# Substitutions in an antibody Fv against a bacterial GST N-terminal domain-containing protein

The target was a bacterial GST N-terminal domain-containing protein, with the sequence: MFRMLTLYYKQDCPFCRRVTAVIDRLQLQVELKDAGDEAVEAELVARGGKMLVPYLVDDNKNVEMYESDDIVAHLQANYGTASSTPSRPRISISDNVCVSCEG

The starting antibody Fv, numbered sequentially along each chain, was: VH: QVQLVQSGAEVKKPGASVKVSCKAFGYTFTSGLIHWVRQAPGQGLEWVGWIRPSSGLTNYAQKFQGRVTMTRDTSISTAYMELSRLRSDDTAVYYCARRDSDAYYISIWGQGTMVTVSS VL: DIQMTQSPSSVSASVGDRVTIACRASESIIDLLNWYQQRPGKAPQLLIYASDHLESGVPSRFSGSGSGTDFTLTINSLQPEDFATYYCQQDLELPYTFGGGTKLEIK

Backbone model:
């Protein structure tokens, strides 16, 4: 069974590396989709409306979001295990372009 | 020119509240985050939290949870940080800082607001 | 929380010198480390993000390196305006945390 988490990313994007590092620290199973692939980029645009990474889809919580800051906050709040993770529910909405990922 | 301008210095008694403002110039205020970072005299930097002006979403360091409230008024491009139940170890310079969205990686800091808490 | 440790706490150097400042994270932060400069009486300013990426407008005499837990900031050909305190900051997870700072004094 897929975990209900998907991350659209690019290899040389520092913001994406931040998100994947948090995923690894939390030991989450996340489907990684490389938006360097033309088909994946088209899927990302169809889904989120922008050619931006990172973009998270969380089917468990029925949310999708751009912005590495929002994504990290969401993952720590909802999937943190032993850290000083906030327990308060939050709704994250973001809209973003990763300029450094284009270089 | 991108700039963040903060309200002036405040002197408060223990138990009071303070509200610091941070007005943005030269960019789309609803783009990115506003962070709040404080610096006690002679000390290092401590992250207080952030607000996303487009949505009003906030995230606070646990140390400040329950005492800090961050808000914004998008009609005047201004973010606010209110800290309640002040104590002497809240004496610090409070900075707002803009972290742009992942689209534009620019970091701009306000000039800082000194908050002094003394009896 | 991820603790950030800087060394040295202060350093004196001459104009034209090469200065290296160290920062260590208590846990791996991969390359997600920022460096800030704070001149006396001024707000901090971002110099370097993601360990080795210079912020726009920062002189090329500044460089960063490192990954995992050990990071360095290097200033080549030190200039009088580089007199400041330098802070590292982990950009991996909340709460963001800063190093204790390194004060650079120029003779």
């Amino acid at each position: 069974m897929f975990r209900m988490l998907t991350l659209y990313y690019k290899q040389d994007c520092p913001f994406c590396r931040r998100v994947t590092a948090v995923i690894d620290r939390l030991q989450l199973q996340v489907e990684l989709k490389d938006a360097g692939d033309e088909a994946v980029e088209a899927e990302l645009v169809a889904r989120g409306g922008k050619m931006l990474v990172p973009y998270l889809v969380d089917d468990n919580k029925n949310v999708e979001m751009y912005e590495s800051d929002d994504i990290v906050a969401h993952l720590q709040a909802n999937y943190g295990t032993a850290s000083s993770t906030p327990s308060r529910p939050r709704i994250s909405i973001s809209d973003n372009v990763c300029v450094s990922c284009e270089g | 020119q991108v700039q963040l301008v903060q309200s002036g210095a405040e002197v408060k008694k223990p138990g009071a509240s303070v509200k610091v403002s941070c007005k943005a110039f030269g960019y789309t205020f609803t783009s990115g985050l506003i962070h709040w970072v404080r610096q006690a005299p002679g000390q290092g930097l401590e992250w207080v939290g952030w607000i996303r002006p487009s949505s009003g979403l906030t995230n606070y360091a646990q140390k400040f949870q329950g005492r800090v409230t961050m808000t914004r008024d998008t009609s005047i491009s201004t973010a606010y940080m209110e800290l309640s139940r002040l104590r002497s170890d809240d004496t610090a310079v409070y900075y707002c800082a803009r972290r742009d969205s992942d689209a534009y990686y620019i970091s701009i800091w306000g000039q800082g607001t000194m908050v002094t808490v003394s009896s | 929380d991820i603790q950030m440790t800087q060394s040295p706490s202060s350093v004196s150097a001459s104009v034209g010198d090469r200065v290296t400042i160290a920062c260590r994270a208590s846990e791996s932060i991969i390359d997600l480390l920022n460096w800030y400069q704070q001149r006396p009486g001024k707000a901090p300013q971002l110099l370097i993000y993601a360990s080795d990426h210079l912020e726009s407008g920062v002189p090329s005499r500044f460089s960063g390196s490192g990954s995992g837990t050990d990071f360095t900031l290097t200033i080549n050909s030190l200039q009088p305006e580089d007199f400041a305190t330098y802070y590292c900051q982990q950009d991996l997870e909340l709460p963001y945390t800063f190093g204790g700072g390194t004060k650079l004094e120029i003779k």

Nothing was tested at the bench, so every structure and every effect on binding described here is a computed prediction.

## Heavy-chain D102H

Relative to the starting design, heavy-chain D102H was predicted to bind worse. The aspartate, in CDR-H3, had only grazed target F15 and E67. With the larger, mostly neutral histidine, the complex could not be modelled reliably, and such marginal contacts did not explain the loss.

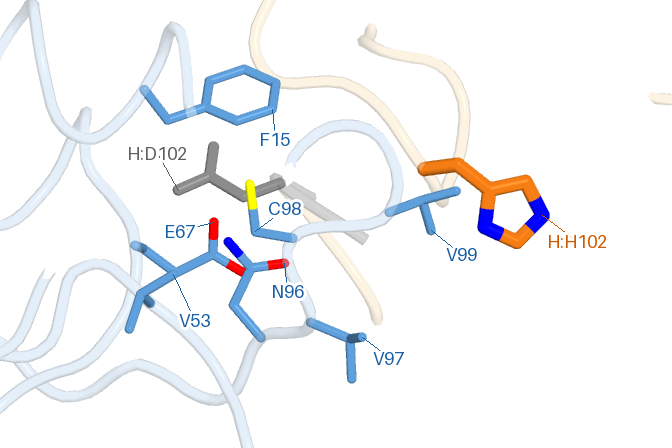
Heavy-chain D102H overlaid on the earlier pose near target F15 and E67, with the old side chain in gray, the new in orange and target residues in blue. Each close-up shows one of several predicted models, with close polar atoms joined by dashes; the discussion ignores those that don't recur across predictions.

## Heavy-chain Y104D

The heavy-chain Y104D variant seemed, in the predictions, to bind less strongly than the starting design. This CDR-H3 tyrosine had no consistent contact with the target, and the variant had no dependable placement, so the cost of exchanging a ring for a short acid went unexplained. The starting design was retained.

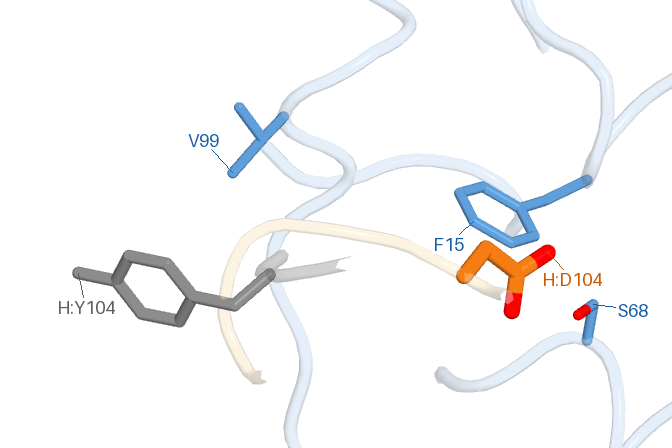
Heavy-chain Y104D overlaid on the earlier pose, with target F15, S68 and V99.

## Heavy-chain D102S and light-chain L32F

When heavy-chain D102S was combined with light-chain L32F, predicted binding improved greatly. In CDR-L1, the leucine had rested against target R18 alone, whereas the phenylalanine covered R17, R18 and A21. A flat aromatic ring plausibly suited this surface of long arginine side chains and a small alanine. The heavy-chain serine still brushed target F15, but no longer placed a negative charge near E67.

The Fv also shifted on the target. Heavy-chain L57 met target D70, heavy-chain R52 hydrogen-bonded to the backbone of target G103, and light-chain E93 packed against target R25. Heavy-chain R99 gave up its salt bridge with target D69 but escaped the like charge of R18. Neither substitution could be credited alone, and both were carried forward in the best design so far.

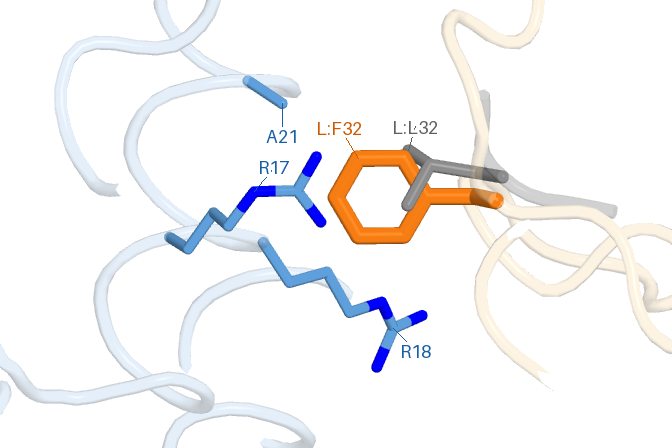
Light-chain L32F with target R17, R18 and A21, the earlier binder overlaid on the new pose.

## Light-chain L92F and E93N

Compared with the best design so far, light-chain L92F with E93N was expected to bind far worse. In CDR-L3, the phenylalanine extended the leucine's contact with target A21 to V22 and R25, but the backbone hydrogen bond to R18 disappeared. The asparagine lay against target R25 and Q76 without the glutamate's salt bridge to R25. Broader packing thus did not ensure a better design, although the two effects could not be separated. Both substitutions were discarded.

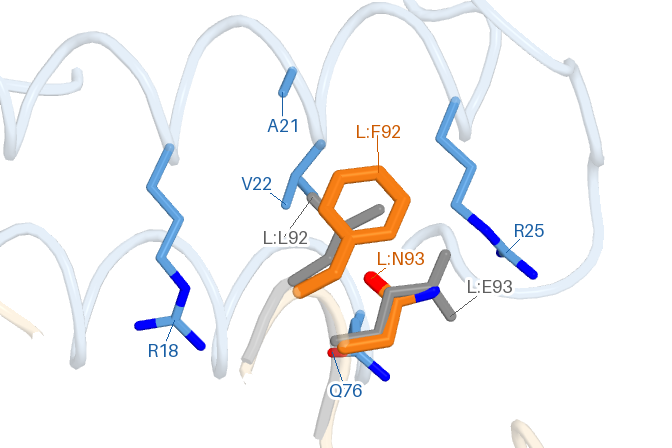
Light-chain L92F and E93N with target R18, A21, V22, R25 and Q76.

## Heavy-chain R52L and light-chain E93D

The design carrying heavy-chain R52L and light-chain E93D appeared, as modelled, to bind much less strongly than the best design so far. The CDR-H2 arginine had formed salt bridges with target E67 and D70 and a hydrogen bond to the G103 backbone, while leucine offered only packing against D70 and A73. The light-chain aspartate preserved the salt bridge with target R25. Removing the arginine from an acidic patch was therefore the likelier cause, though it was not isolated and the Fv also moved, exchanging several other contacts. The pair was not kept.

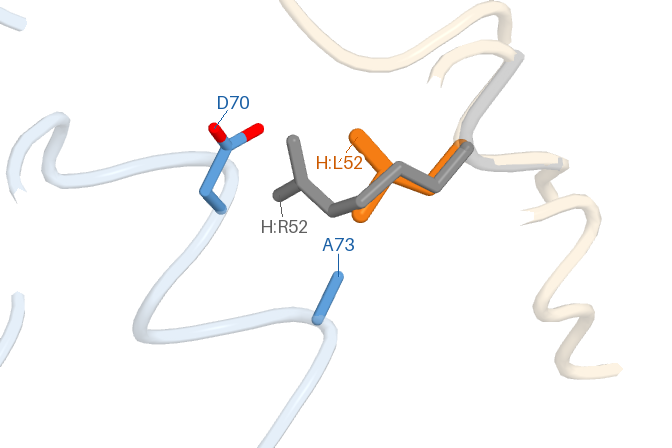
Heavy-chain R52L with target D70 and A73, the earlier binder overlaid on the new pose.

## Heavy-chain Y104F and light-chain L94K

With heavy-chain Y104F and light-chain L94K, computed binding worsened sharply. The tyrosine had by now settled against target P14 and F15, and phenylalanine kept both contacts. The CDR-L3 leucine had packed against target A73 and made a backbone hydrogen bond to Q76, whereas lysine merely skimmed Q76. Light-chain L92 also lost its backbone hydrogen bond to target R18. These changes suggested, without proving, that a charged side chain fitted poorly at light-chain position 94. Neither substitution was retained.

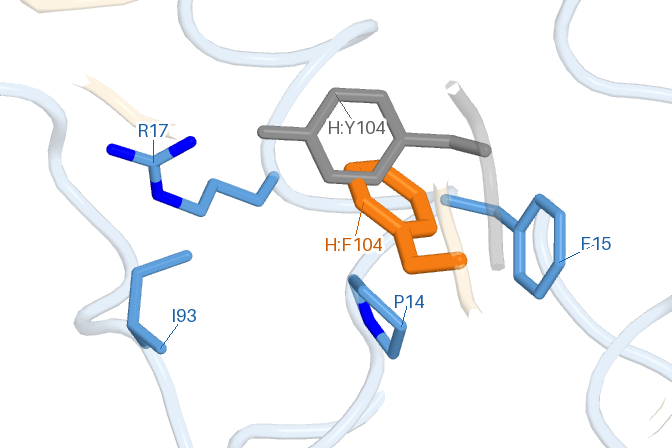
Heavy-chain Y104F with target P14, F15, R17 and I93.

## Light-chain S28I

Relative to the best design so far, light-chain S28I was predicted to bind about the same. This CDR-L1 position kept its backbone hydrogen bond to target R25, an interaction that needs no particular side chain. Isoleucine added contacts with target T85 and P86 to no evident benefit, and the serine stayed.

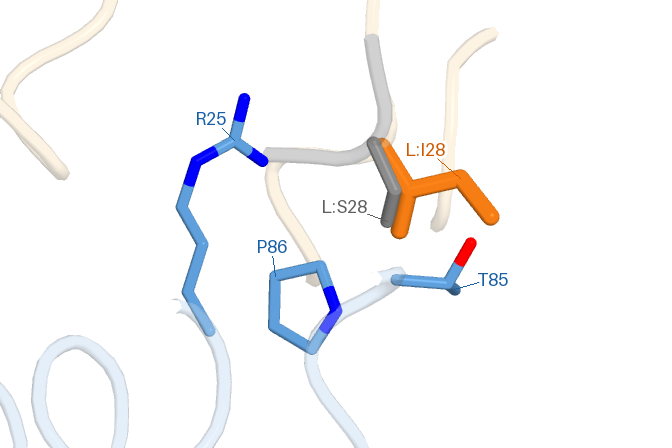
Light-chain S28I with target R25, T85 and P86.

## Heavy-chain L33N

In the modelling, the heavy-chain L33N variant seemed to bind less strongly than the best design so far. The CDR-H1 leucine had lain against target D69, and asparagine kept that contact while adding a hydrogen bond to it. The contacts alone did not explain the decline; possibly the new bond failed to repay the cost of stripping water from a polar amide. The leucine was kept.

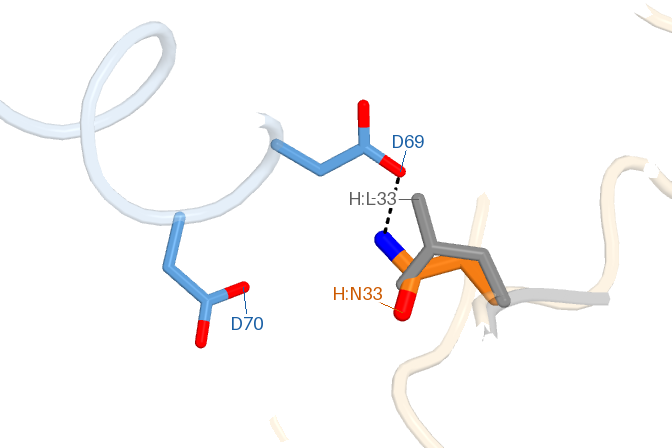
Heavy-chain L33N with target D69 and D70.

## Light-chain E93P

The consequence of light-chain E93P was an improvement in predicted binding. Proline still packed against target R25 but gave up the glutamate's salt bridge, and neighbouring light-chain L94 gained a contact with target V72. Because proline restricts the backbone, it may have held CDR-L3 in a favorable shape that was worth more than the charge pair. This became the best design so far.

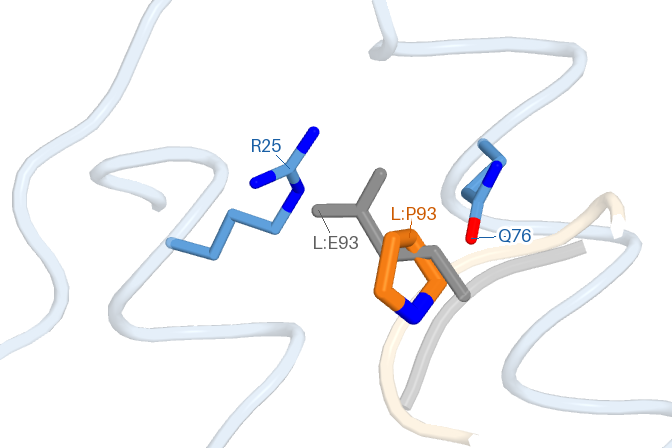
Light-chain E93P with target R25 and Q76.

## Heavy-chain A103Q

Against the best design so far, heavy-chain A103Q was expected to bind about equally well. The CDR-H3 alanine had scarcely reached target F15, and the longer glutamine made only glancing contact with P14 and F15. The position appeared peripheral, and the substitution was not adopted.

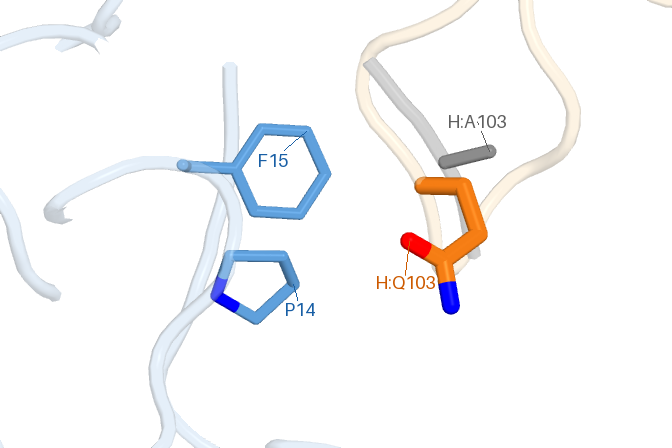
Heavy-chain A103Q with target P14 and F15.

## Heavy-chain R99K

The heavy-chain R99K variant appeared, by computation, to bind about as strongly as the best design so far. The CDR-H3 arginine had only brushed target F15 and G103. Lysine formed a salt bridge with target D69 but approached the positive R18, which lost its hydrogen bond with light-chain Y96. Gain and loss may have cancelled, and the arginine remained.

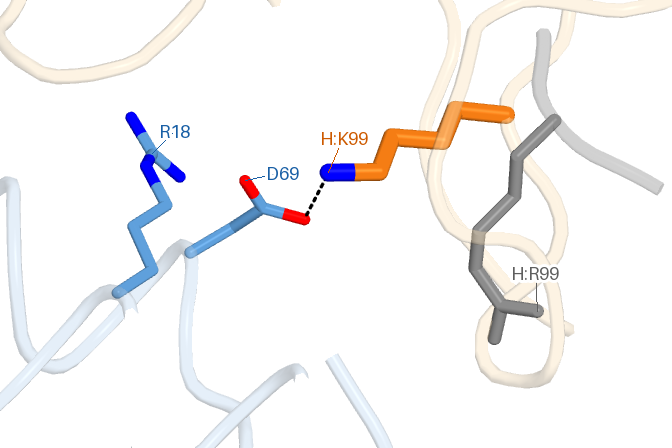
Heavy-chain R99K with target R18 and D69, the earlier binder overlaid on the new pose.

## Light-chain S28M and L92R

For light-chain S28M with L92R, modelled binding fell steeply. Methionine lost the serine's faint contacts with target R25 and P86. Arginine lost the leucine's packing against target V22 and only grazed Q76, while heavy-chain L57 parted from target D70. A positive charge was probably ill suited to a nonpolar site flanked by target R18 and R25, although the methionine could have contributed. Both were set aside.

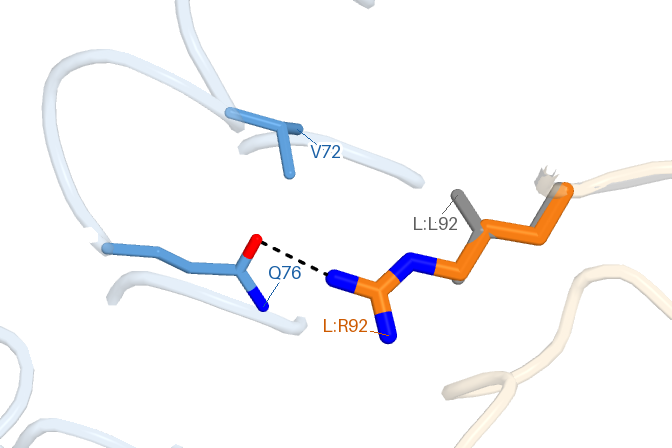
Light-chain L92R with target V72 and Q76, the earlier binder overlaid on the new pose.

## Heavy-chain A103Q and light-chain D31E

Relative to the best design so far, heavy-chain A103Q with light-chain D31E was predicted to bind much the same. The glutamine again skimmed target P14 and F15. In CDR-L1, glutamate maintained the aspartate's salt bridge with target R17 and also reached R90, suggesting that either acid could serve. The pair was not carried forward.

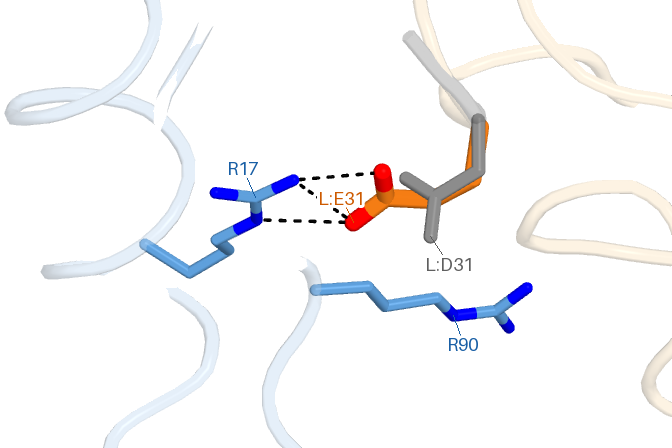
Light-chain D31E with target R17 and R90.

## Light-chain F32K and D91Y

The variant with light-chain F32K and D91Y seemed, in the predictions, to bind far less strongly than the best design so far. The phenylalanine had covered target R17, R18 and A21, and the CDR-L3 aspartate had made a backbone hydrogen bond to R18. No reliable complex emerged, so the new contacts were unknown. Adding a positive charge and removing a negative one beside two arginines was a plausible cause, as was the bulk of the tyrosine. Neither change was kept.

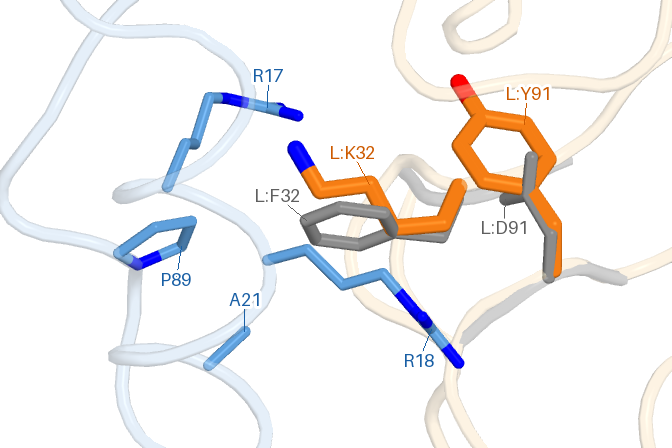
Light-chain F32K and D91Y overlaid on the earlier pose, with target R17, R18, A21 and P89.

## Heavy-chain Y104L

With heavy-chain Y104L, computed binding held roughly steady. Leucine preserved the packing against target P14 and F15, although the tyrosine's hydrogen bond to R17 was lost, as was that between light-chain Y96 and target R18. Nonpolar contact thus seemed to matter more here than the hydroxyl group. The tyrosine was retained.

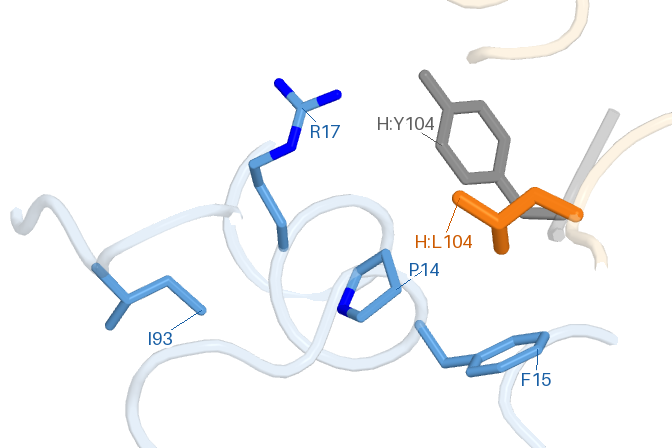
Heavy-chain Y104L with target P14, F15, R17 and I93.

## Heavy-chain D102S with light-chain L32F and E93P

The best design overall carried these three substitutions, had a confidently modelled interface and was predicted to bind far better than the start. Its sequence was: VH: QVQLVQSGAEVKKPGASVKVSCKAFGYTFTSGLIHWVRQAPGQGLEWVGWIRPSSGLTNYAQKFQGRVTMTRDTSISTAYMELSRLRSDDTAVYYCARRDSSAYYISIWGQGTMVTVSS VL: DIQMTQSPSSVSASVGDRVTIACRASESIIDFLNWYQQRPGKAPQLLIYASDHLESGVPSRFSGSGSGTDFTLTINSLQPEDFATYYCQQDLPLPYTFGGGTKLEIK

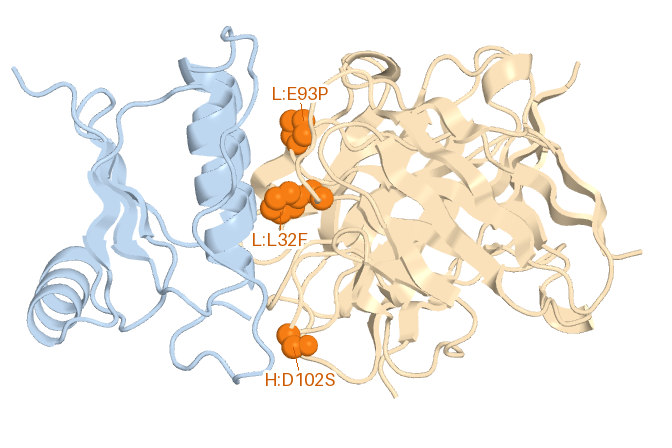
The whole complex, with the target in pale blue, the binder in pale orange, and heavy-chain S102 and light-chain F32 and P93 as orange spheres.

Along the target's basic helix, the predictions favored nonpolar light-chain packing bordered by acids. An aromatic F32 covered target R17, R18 and A21, L92 met target V22, and P93 lay against target R25. Light-chain E27 paired with target R25, and either acid at light-chain position 31 paired with target R17, while light-chain D91 and Y96 hydrogen-bonded to target R18.

On the target's acidic side, the predictions favored a positive heavy-chain R52 bridging target E67 and D70, with heavy-chain L33, L57 and W50 against target D69, D70 and A73, respectively. A nonpolar light-chain L94 covered target V72 and A73. Tyrosine or leucine at heavy-chain position 104 served target P14 and F15, and a small, neutral serine at heavy-chain position 102 accompanied the largest gain.

The predictions disfavored asparagine at heavy-chain position 33 and, in the starting design, histidine at 102 or aspartate at 104. On the evidence of paired substitutions only, they also disfavored removing heavy-chain R52, placing aromatic rings at light-chain positions 91 or 92, and adding positive charge at light-chain positions 32, 92 or 94. Extra contacts at the rim brought no clear predicted gain.